The target is a DUF4283 domain-containing protein from Brassicaceae.

Target sequence: MNRKFSTAEKGKGIDQPVEPTRATRVRVPHFDPAELVHNHDLMLIGRITNPKIQKMWALLPFLADHWKVSSRPVCADMGHERFQYQFACEEDIQLIMANRPYHFAHWMVILQRWEPTVASPFPSQIPFWIKVHGVPSHLWSNAMLLSLASNIGHFESSEIITSSARVRVMINGLKPLIISSTLEFSTGDEVKAELVYERLEIHCSLCHMLDHDIKECPESEERQSHKYIENTQREDKC

Starting nanobody, numbered sequentially along the chain: QVQLQESGGGLVQAGGSLRLSCAASGSSISNDAVGWYRQAPGKQREFVAISLGDFTYSAGSVKGRFTISRDNAKNTVYLQMNSLEPEDTAVYYCNVDTKDGEYWGQGTQVTVSA

Computed backbone of the complex, before any changes:
Amino acid sequence: MNRKFSTAEKGKGIDQPVEPTRATRVRVPHFDPAELVHNHDLMLIGRITNPKIQKMWALLPFLADHWKVSSRPVCADMGHERFQYQFACEEDIQLIMANRPYHFAHWMVILQRWEPTVASPFPSQIPFWIKVHGVPSHLWSNAMLLSLASNIGHFESSEIITSSARVRVMINGLKPLIISSTLEFSTGDEVKAELVYERLEIHCSLCHMLDHDIKECPESEERQSHKYIENTQREDKC
Amino acid sequence: QVQLQESGGGLVQAGGSLRLSCAASGSSISNDAVGWYRQAPGKQREFVAISLGDFTYSAGSVKGRFTISRDNAKNTVYLQMNSLEPEDTAVYYCNVDTKDGEYWGQGTQVTVSA
Repeated sequence: MNRKFSTAEKGKGIDQPVEPTRATRVRVPHFDPAELVHNHDLMLIGRITNPKIQKMWALLPFLADHWKVSSRPVCADMGHERFQYQFACEEDIQLIMANRPYHFAHWMVILQRWEPTVASPFPSQIPFWIKVHGVPSHLWSNAMLLSLASNIGHFESSEIITSSARVRVMINGLKPLIISSTLEFSTGDEVKAELVYERLEIHCSLCHMLDHDIKECPESEERQSHKYIENTQREDKC
Repeated sequence: QVQLQESGGGLVQAGGSLRLSCAASGSSISNDAVGWYRQAPGKQREFVAISLGDFTYSAGSVKGRFTISRDNAKNTVYLQMNSLEPEDTAVYYCNVDTKDGEYWGQGTQVTVSA
């Protein structure tokens, strides 16, 4: 087992080894899936980010208890670090989606409306409010925030008040978070912006993935090993 | 290999309290998710509480009444049950989800009389 990949990348199901002697190929007769797709109109699909910590058997009742909706949704563990909730009405879904992002046991939870896709990265999107630091206030414009947000994800909205500028962005939660950007203005000025994600919980402070902390980072383990060896040798010389 | 032993169950009157213990042996469970479940006669097993590091959570049906805690020095997990009601009557099971597998205790009976 190689620890280069994050837990989320291993759990995506993208390149799962084929078990050669115990796998079969089955041809499914043609059918029209339209009714099956319709039956999913009131469904949310989620993905845990840290399977070592976020145990599905506790997460499912936790989120259902957390949501103050008109009737308790029906939940299911879908395997492969995914889960689903079936709701009674659209209003409940809108309330839940508006209050993202969620977390469980200090780790982020990915949550999206169901889509008729077989793509392994689904669901992947998390909305965050991102505060923009390091930009002088006379450069705070909605055009700047739109450009910044569109570079790192999908822009949803922006907010500029006297004391802060921030942008709501749908981010790919399966990729490293972008923590800074260089903004180039029409004057030719360049400003380095620091991106601060609101309601962000535990994540890797070295590679900025959401699926592990620095102690389990593939890059950090190699660096920590070098540090331990070097420190031990220095103490011996002294 | 983890072995789990629950204790502290028994008969109690409604409104009373009990503290369940789940003692682990074989290896440390300090870094593992530990949970409490219960099963009443004729019903499905129900999640009650989880402890994982500094994170704890009790199910909505017992929120405010049941609290999970642990003592890592004793390799033991507790469930403090207050304001007990007859519907809390069940066999309570301790569960540990480790890197090497999932382990269950044999259960302890809690009976709450009206």

All structures here are predicted, and every effect on binding comes from how a model scored the interface, not from measurement.

## Step 1: D97E

The nanobody's Asp97, in CDR3, lay against target Lys55 and formed a salt bridge with it. With glutamate there, the design was far inferior to the start by the score, and the model could not place it confidently. Glutamate keeps the charge and adds just one carbon, so the original contacts offer little explanation.

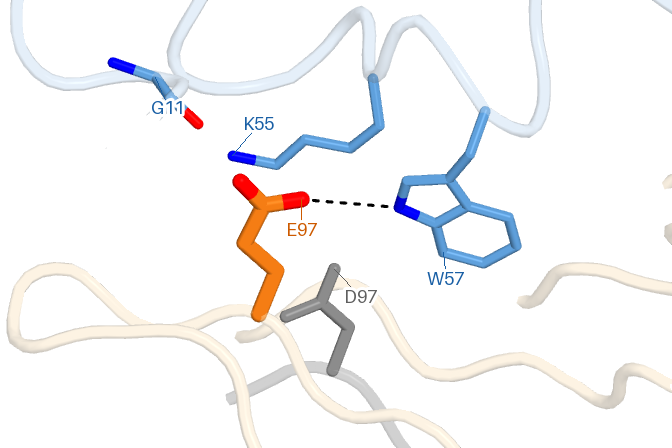
D97E beside target Gly11, Lys55 and Trp57, with the old side chain in gray, the new one in orange and target residues in blue. Only one of the repeated predictions is pictured each time, with dashes for its possible hydrogen bonds; the text counts only contacts that most of the models share.

## Step 2: L52A

Leu52 in CDR2 rested on target Ile53. Trimming it to alanine gave what was expected to be a stronger binder, and this became the working design. Ala52 only grazed Ile53, so added contact does not explain the gain. Leucine's particular shape may have fitted awkwardly.

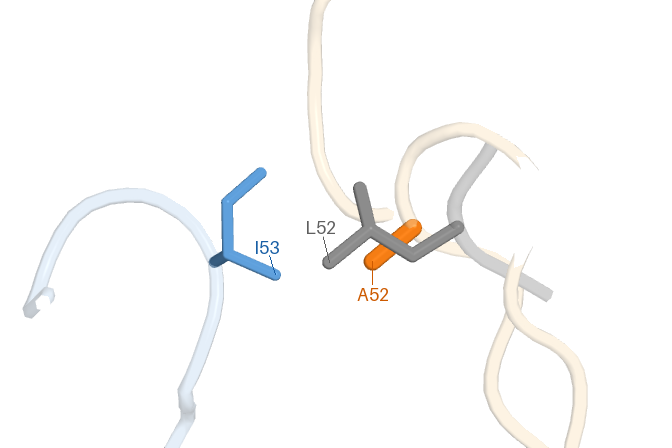
L52A next to target Ile53.

## Step 3: V34L and I50G

Val34 in CDR1 brushed target Trp57, while Ile50 in CDR2 pressed against target Lys55, Trp57 and Ala58. The double mutant was expected to bind much more weakly than the working design and had no reliable pose. Glycine removes a whole hydrophobic side chain, a plausible cause, though the larger Leu34 could have contributed.

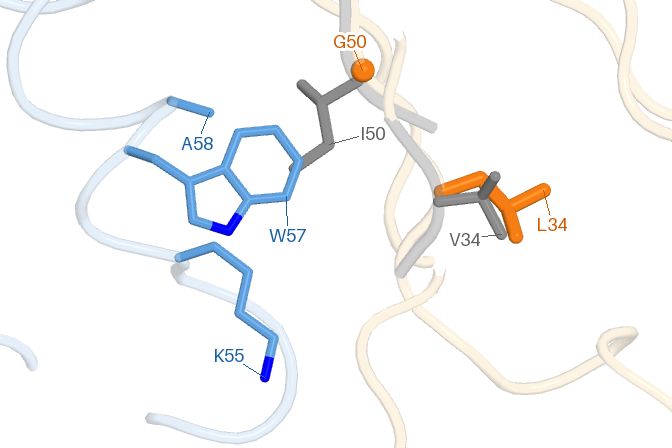
I50G and V34L overlaid on the earlier pose, with target Lys55, Trp57 and Ala58.

## Step 4: I50L

This mutation exchanged Ile50, lying against target Lys55, Trp57 and Ala58, for its isomer. The score fell sharply, and the binding mode became uncertain. Leucine is similarly hydrophobic but branches one carbon farther from the backbone, which suggests that shape matters here.

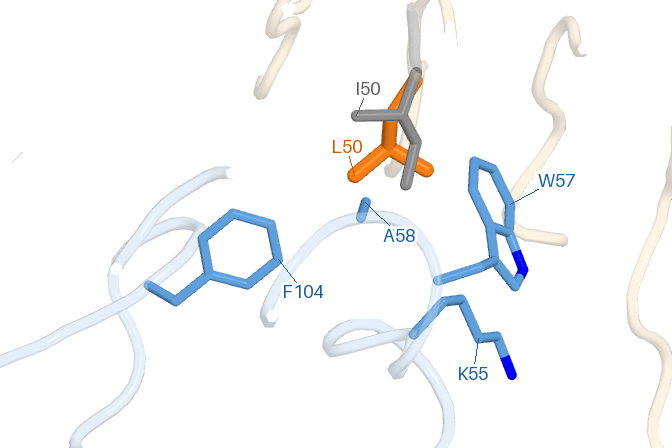
I50L with target Lys55, Trp57, Ala58 and Phe104.

## Step 5: D54L and Y57K

In CDR2, Asp54 hydrogen-bonded to target His106, and Tyr57 lay against target Phe62 and Asp65, hydrogen-bonding to the latter. Replacing both was expected to weaken binding greatly, and no dependable pose emerged. Leucine's side chain cannot hydrogen-bond, and lysine, though attracted to aspartate, offers Phe62 no ring. Either loss could have been responsible.

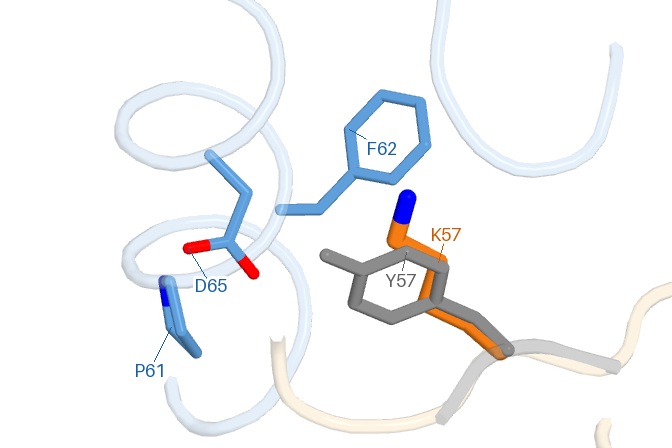
Y57K overlaid on the earlier pose, near target Pro61, Phe62 and Asp65.

## Step 6: F55V

The nanobody's Phe55, also in CDR2, covered target Phe104, Ala105 and His106. The valine variant proved far inferior by the score, and its position on the target was unresolved. Valine is probably too short to span a patch that suits a broad aromatic ring.

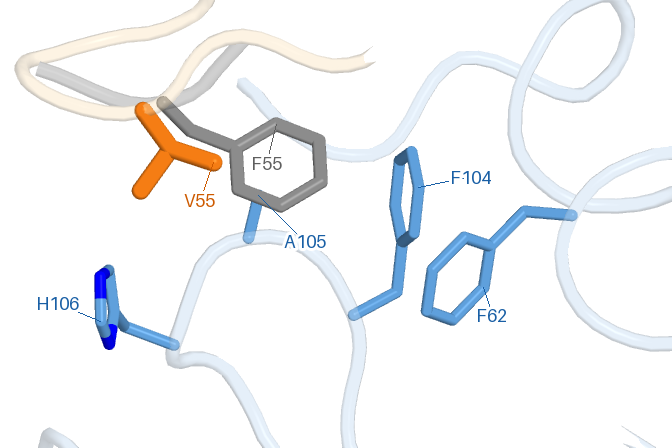
F55V facing target Phe62, Phe104, Ala105 and His106.

## Step 7: D54G and S58Y

These CDR2 mutations replaced Asp54, the hydrogen-bond partner of target His106, and Ser58, which had no lasting target contact. A much weaker binder was predicted, with no trustworthy pose. The missing bond, a looser loop or the bulk of tyrosine might each account for that.

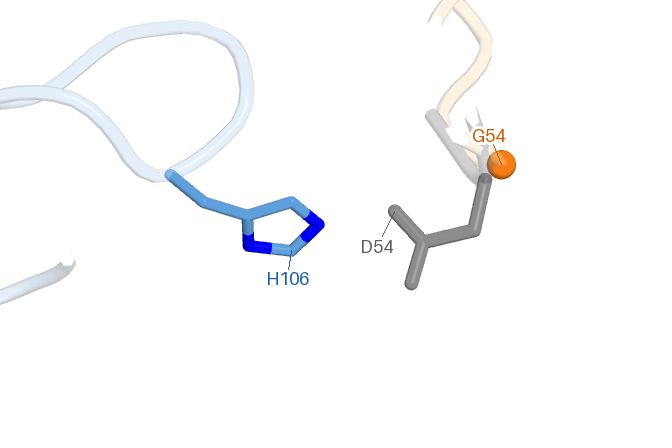
D54G overlaid on the earlier pose, beside target His106.

## Step 8: D97E

Glutamate was tried again, now with Ala52 present, where Asp97 still formed its salt bridge to target Lys55. By the score, the variant was about level with the working design, which stayed unchanged. Glu97 kept both the packing and the salt bridge. The contrast with step 1 suggests that tolerance for this mutation depends on the rest of the binder.

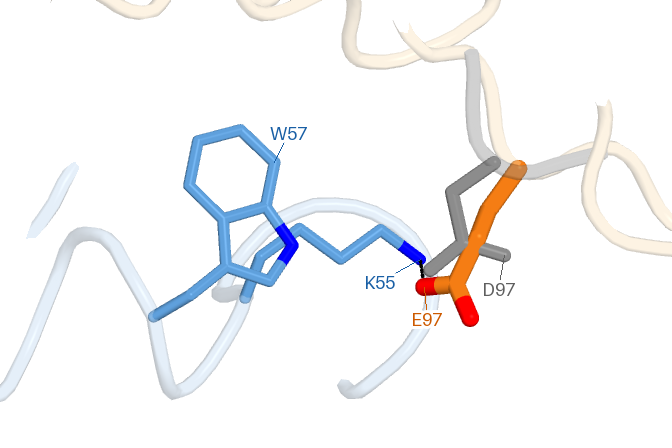
D97E with target Lys55 and Trp57.

## Step 9: V34Y, F55D and Y57K

On the nanobody, Val34 skimmed target Trp57, Phe55 covered target Phe104 through His106, and Tyr57 met target Phe62 and Asp65. Mutating all three left a design that was far inferior by the score and could not be docked with confidence. Trading two contacting rings for charges likely cost hydrophobic packing, although Tyr34 may share the blame.

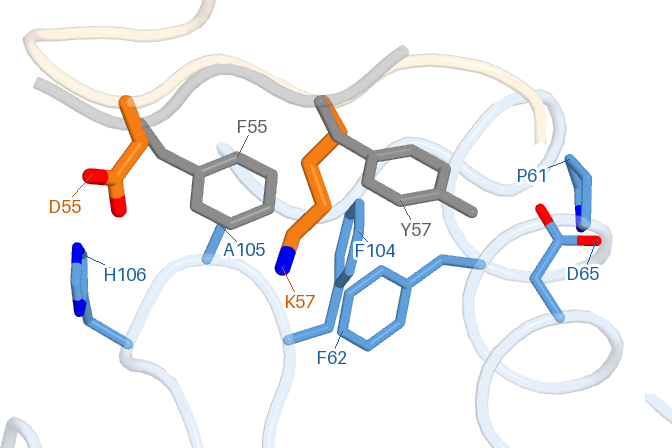
Y57K and F55D overlaid on the earlier pose, with target Pro61, Phe62, Asp65, Phe104, Ala105 and His106.

## Step 10: V34A and N95L

Val34 in CDR1 and Asn95 in CDR3 each made only glancing contact with target Trp57. The pair of mutations was expected to give a much stronger binder and entered the working design.

Ala34 remained marginal, but Leu95 now packed against the tryptophan. The nanobody's Tyr37 gained a hydrogen bond to that residue's backbone, while Asp97 both touched it and hydrogen-bonded to it. Leucine plausibly suits the large indole ring better than polar asparagine does, though neither mutation was tested alone.

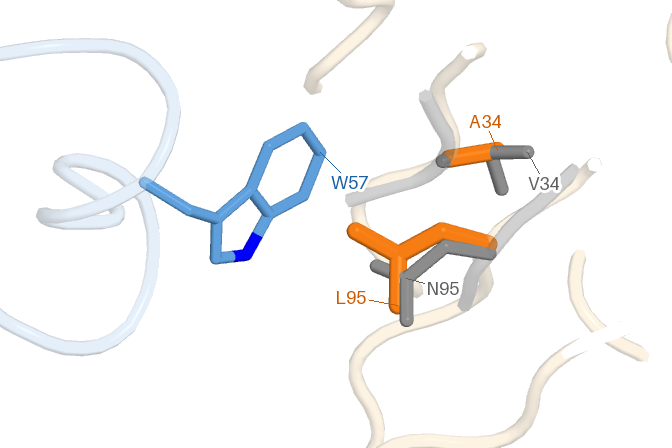
N95L and V34A near target Trp57, with the old binder overlaid on the new pose.

## Step 11: N31D and F55H

Asn31 in CDR1 had no consistent target contact, and the nanobody's Phe55 sat on target Phe104 and Ala105. This variant was inferior to the working design by the score. The pose shifted, with His55 keeping only the Ala105 contact and Asp31 still unengaged. A smaller, more polar ring may hold Phe104 poorly, but an effect of the new charge cannot be excluded.

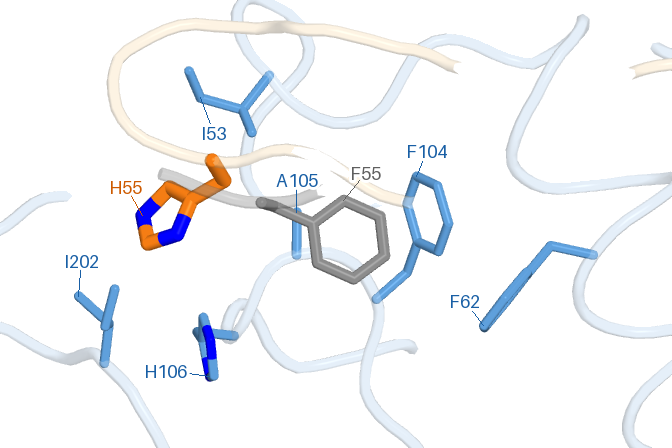
F55H among target Ile53, Phe62, Phe104, Ala105, His106 and Ile202.

## Step 12: A52I, G53E and D97S

In CDR2, Ala52 grazed target Ile53 and Gly53 made no stable contact. Asp97 touched target Lys55 and Trp57, with a salt bridge to the first and a hydrogen bond to the second. Superior by the score, the triple mutant became the working design.

Ile52 and Glu53 both packed against target Ile53. Ser97 gave up the salt bridge and the packing on Trp57, but kept the hydrogen bond and still touched Lys55. Better coverage of Ile53 may have helped, with isoleucine fitting where leucine had not, but the credit cannot be divided among the three.

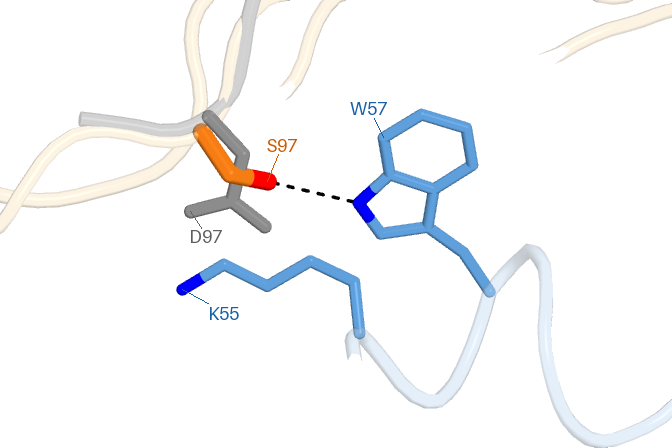
D97S beside target Lys55 and Trp57.

## Step 13: I50W

Ile50, resting on target Trp57 and Ala58, was enlarged to tryptophan. The expected result was a far weaker binder. Trp50 kept both contacts, reached target Phe62 and Phe104, and hydrogen-bonded to the backbone of Ala58. However, the nanobody's Phe55 lost its contact with Phe104. The bulky ring may have crowded out a more useful interaction.

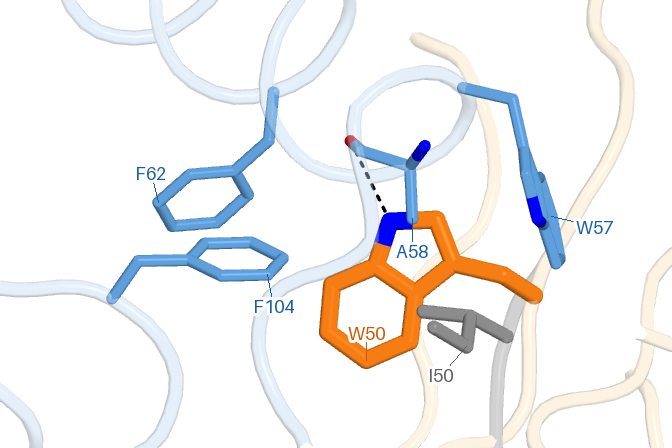
I50W with target Trp57, Ala58, Phe62 and Phe104.

## Step 14: A33V and L95W

Ala33 in CDR1 sat against target Lys55, and Leu95 against target Trp57. Enlarging both produced a design far inferior by the score, for which the model found no convincing pose. One or both positions probably lacked room for the extra bulk.

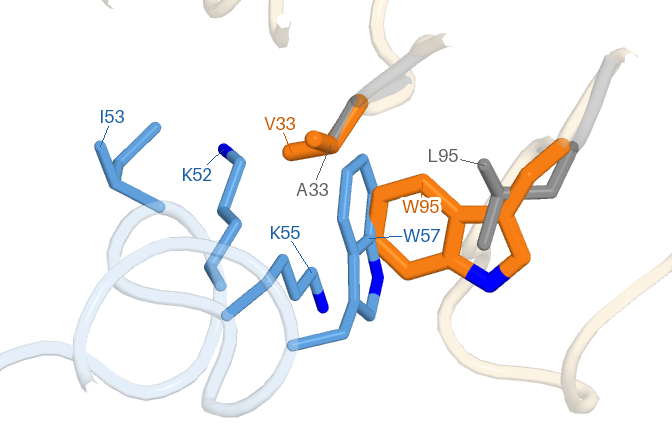
A33V and L95W overlaid on the earlier pose, with target Lys52, Ile53, Lys55 and Trp57.

## Step 15: I50V and F55Y

The nanobody's Ile50 contacted target Trp57 and Ala58, and its Phe55 contacted target Phe104, Ala105 and His106. Expected binding was essentially unchanged, so the working design was retained. Val50 and Tyr55 preserved those contacts, and Ile52 additionally reached Phe104. The likely reason is that valine keeps isoleucine's branch next to the backbone, and tyrosine keeps the six-membered ring.

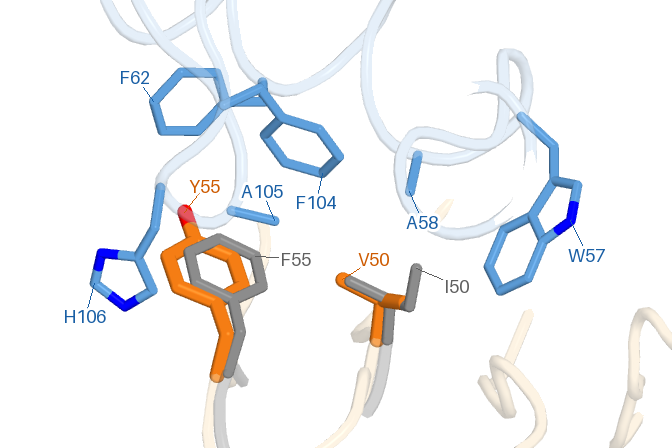
F55Y and I50V with target Trp57, Ala58, Phe62, Phe104, Ala105 and His106.

## Step 16: G35R, I50L and S97K

All three original residues met target Trp57: Gly35 in CDR1 faintly, Ile50 through packing that extended to Ala58, and Ser97 through a hydrogen bond, while also touching target Lys55. The mutant was predicted to bind far more weakly and had no settled pose. I50L had already been costly alone, and two long, positive side chains near Lys55 could have added crowding and repulsion.

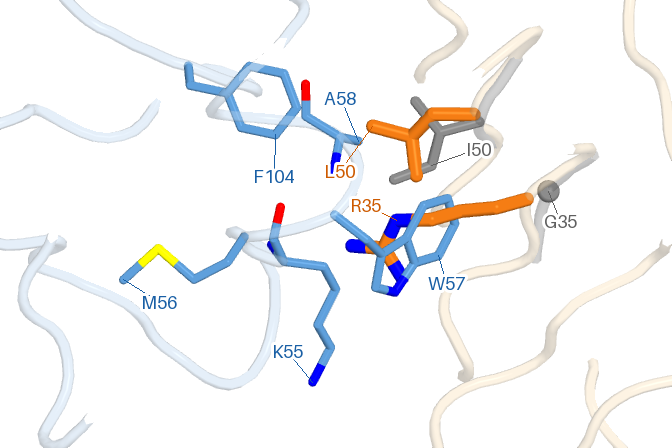
I50L and G35R overlaid on the earlier pose, with target Lys55, Met56, Trp57, Ala58 and Phe104.

## Step 17: F55S and Y57L

The nanobody's Phe55 lay across target Phe104 through His106, while its Tyr57 touched target Phe62 and hydrogen-bonded to Asp65. Without these rings, the design was far inferior by the score and could not be placed reliably. Serine offers little packing surface and leucine lacks tyrosine's hydroxyl, so both may have contributed.

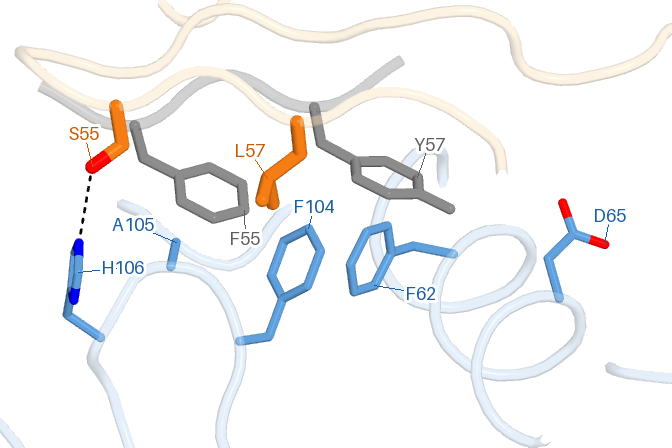
Y57L and F55S with target Phe62, Asp65, Phe104, Ala105 and His106.

## What this target wants

The best design came from step 12 and differed from the start by V34A, L52I, G53E, N95L and D97S. It had a confidently predicted interface and was expected to be a much stronger binder than the starting nanobody.

Final sequence: QVQLQESGGGLVQAGGSLRLSCAASGSSISNDAAGWYRQAPGKQREFVAISIEDFTYSAGSVKGRFTISRDNAKNTVYLQMNSLEPEDTAVYYCLVSTKDGEYWGQGTQVTVSA

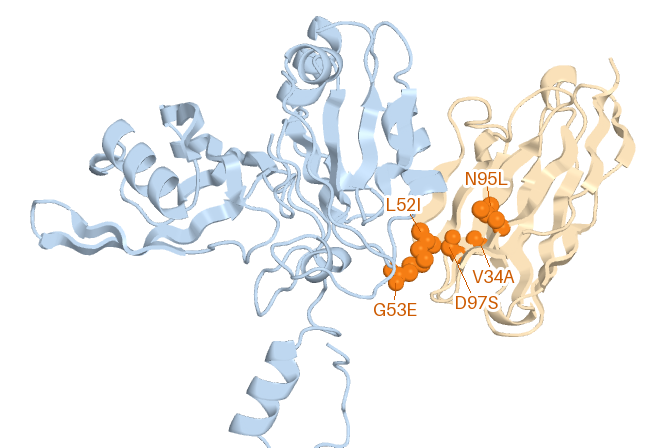
The final complex, with the target in pale blue, the binder in pale orange and the changed side chains as orange spheres.

The predictions favor a close, largely hydrophobic fit around target Trp57, supplied by the nanobody's Tyr37, Phe47, Ile50 and Leu95. Position 50 did best with isoleucine or valine, both branched next to the backbone. Position 97 contributed a hydrogen bond to Trp57 and did not need a salt bridge to target Lys55. Small residues at 33, beside that lysine, and at 34 and 35 went with the best results.

In CDR2, the predictions favor phenylalanine or tyrosine at 55, over target Phe104 through His106. They also support keeping the nanobody's Tyr57 against target Phe62 and Asp65, although it was never mutated alone. The backbone of framework Gly60 added another hydrogen bond to Asp65, while Ile52 and Glu53 covered target Ile53.

The changes to avoid, by these predictions, are leucine or tryptophan at 50, loss of the CDR2 aromatic rings, and added bulk at 33 to 35 or tryptophan at 95, though that last group was tested only in combinations.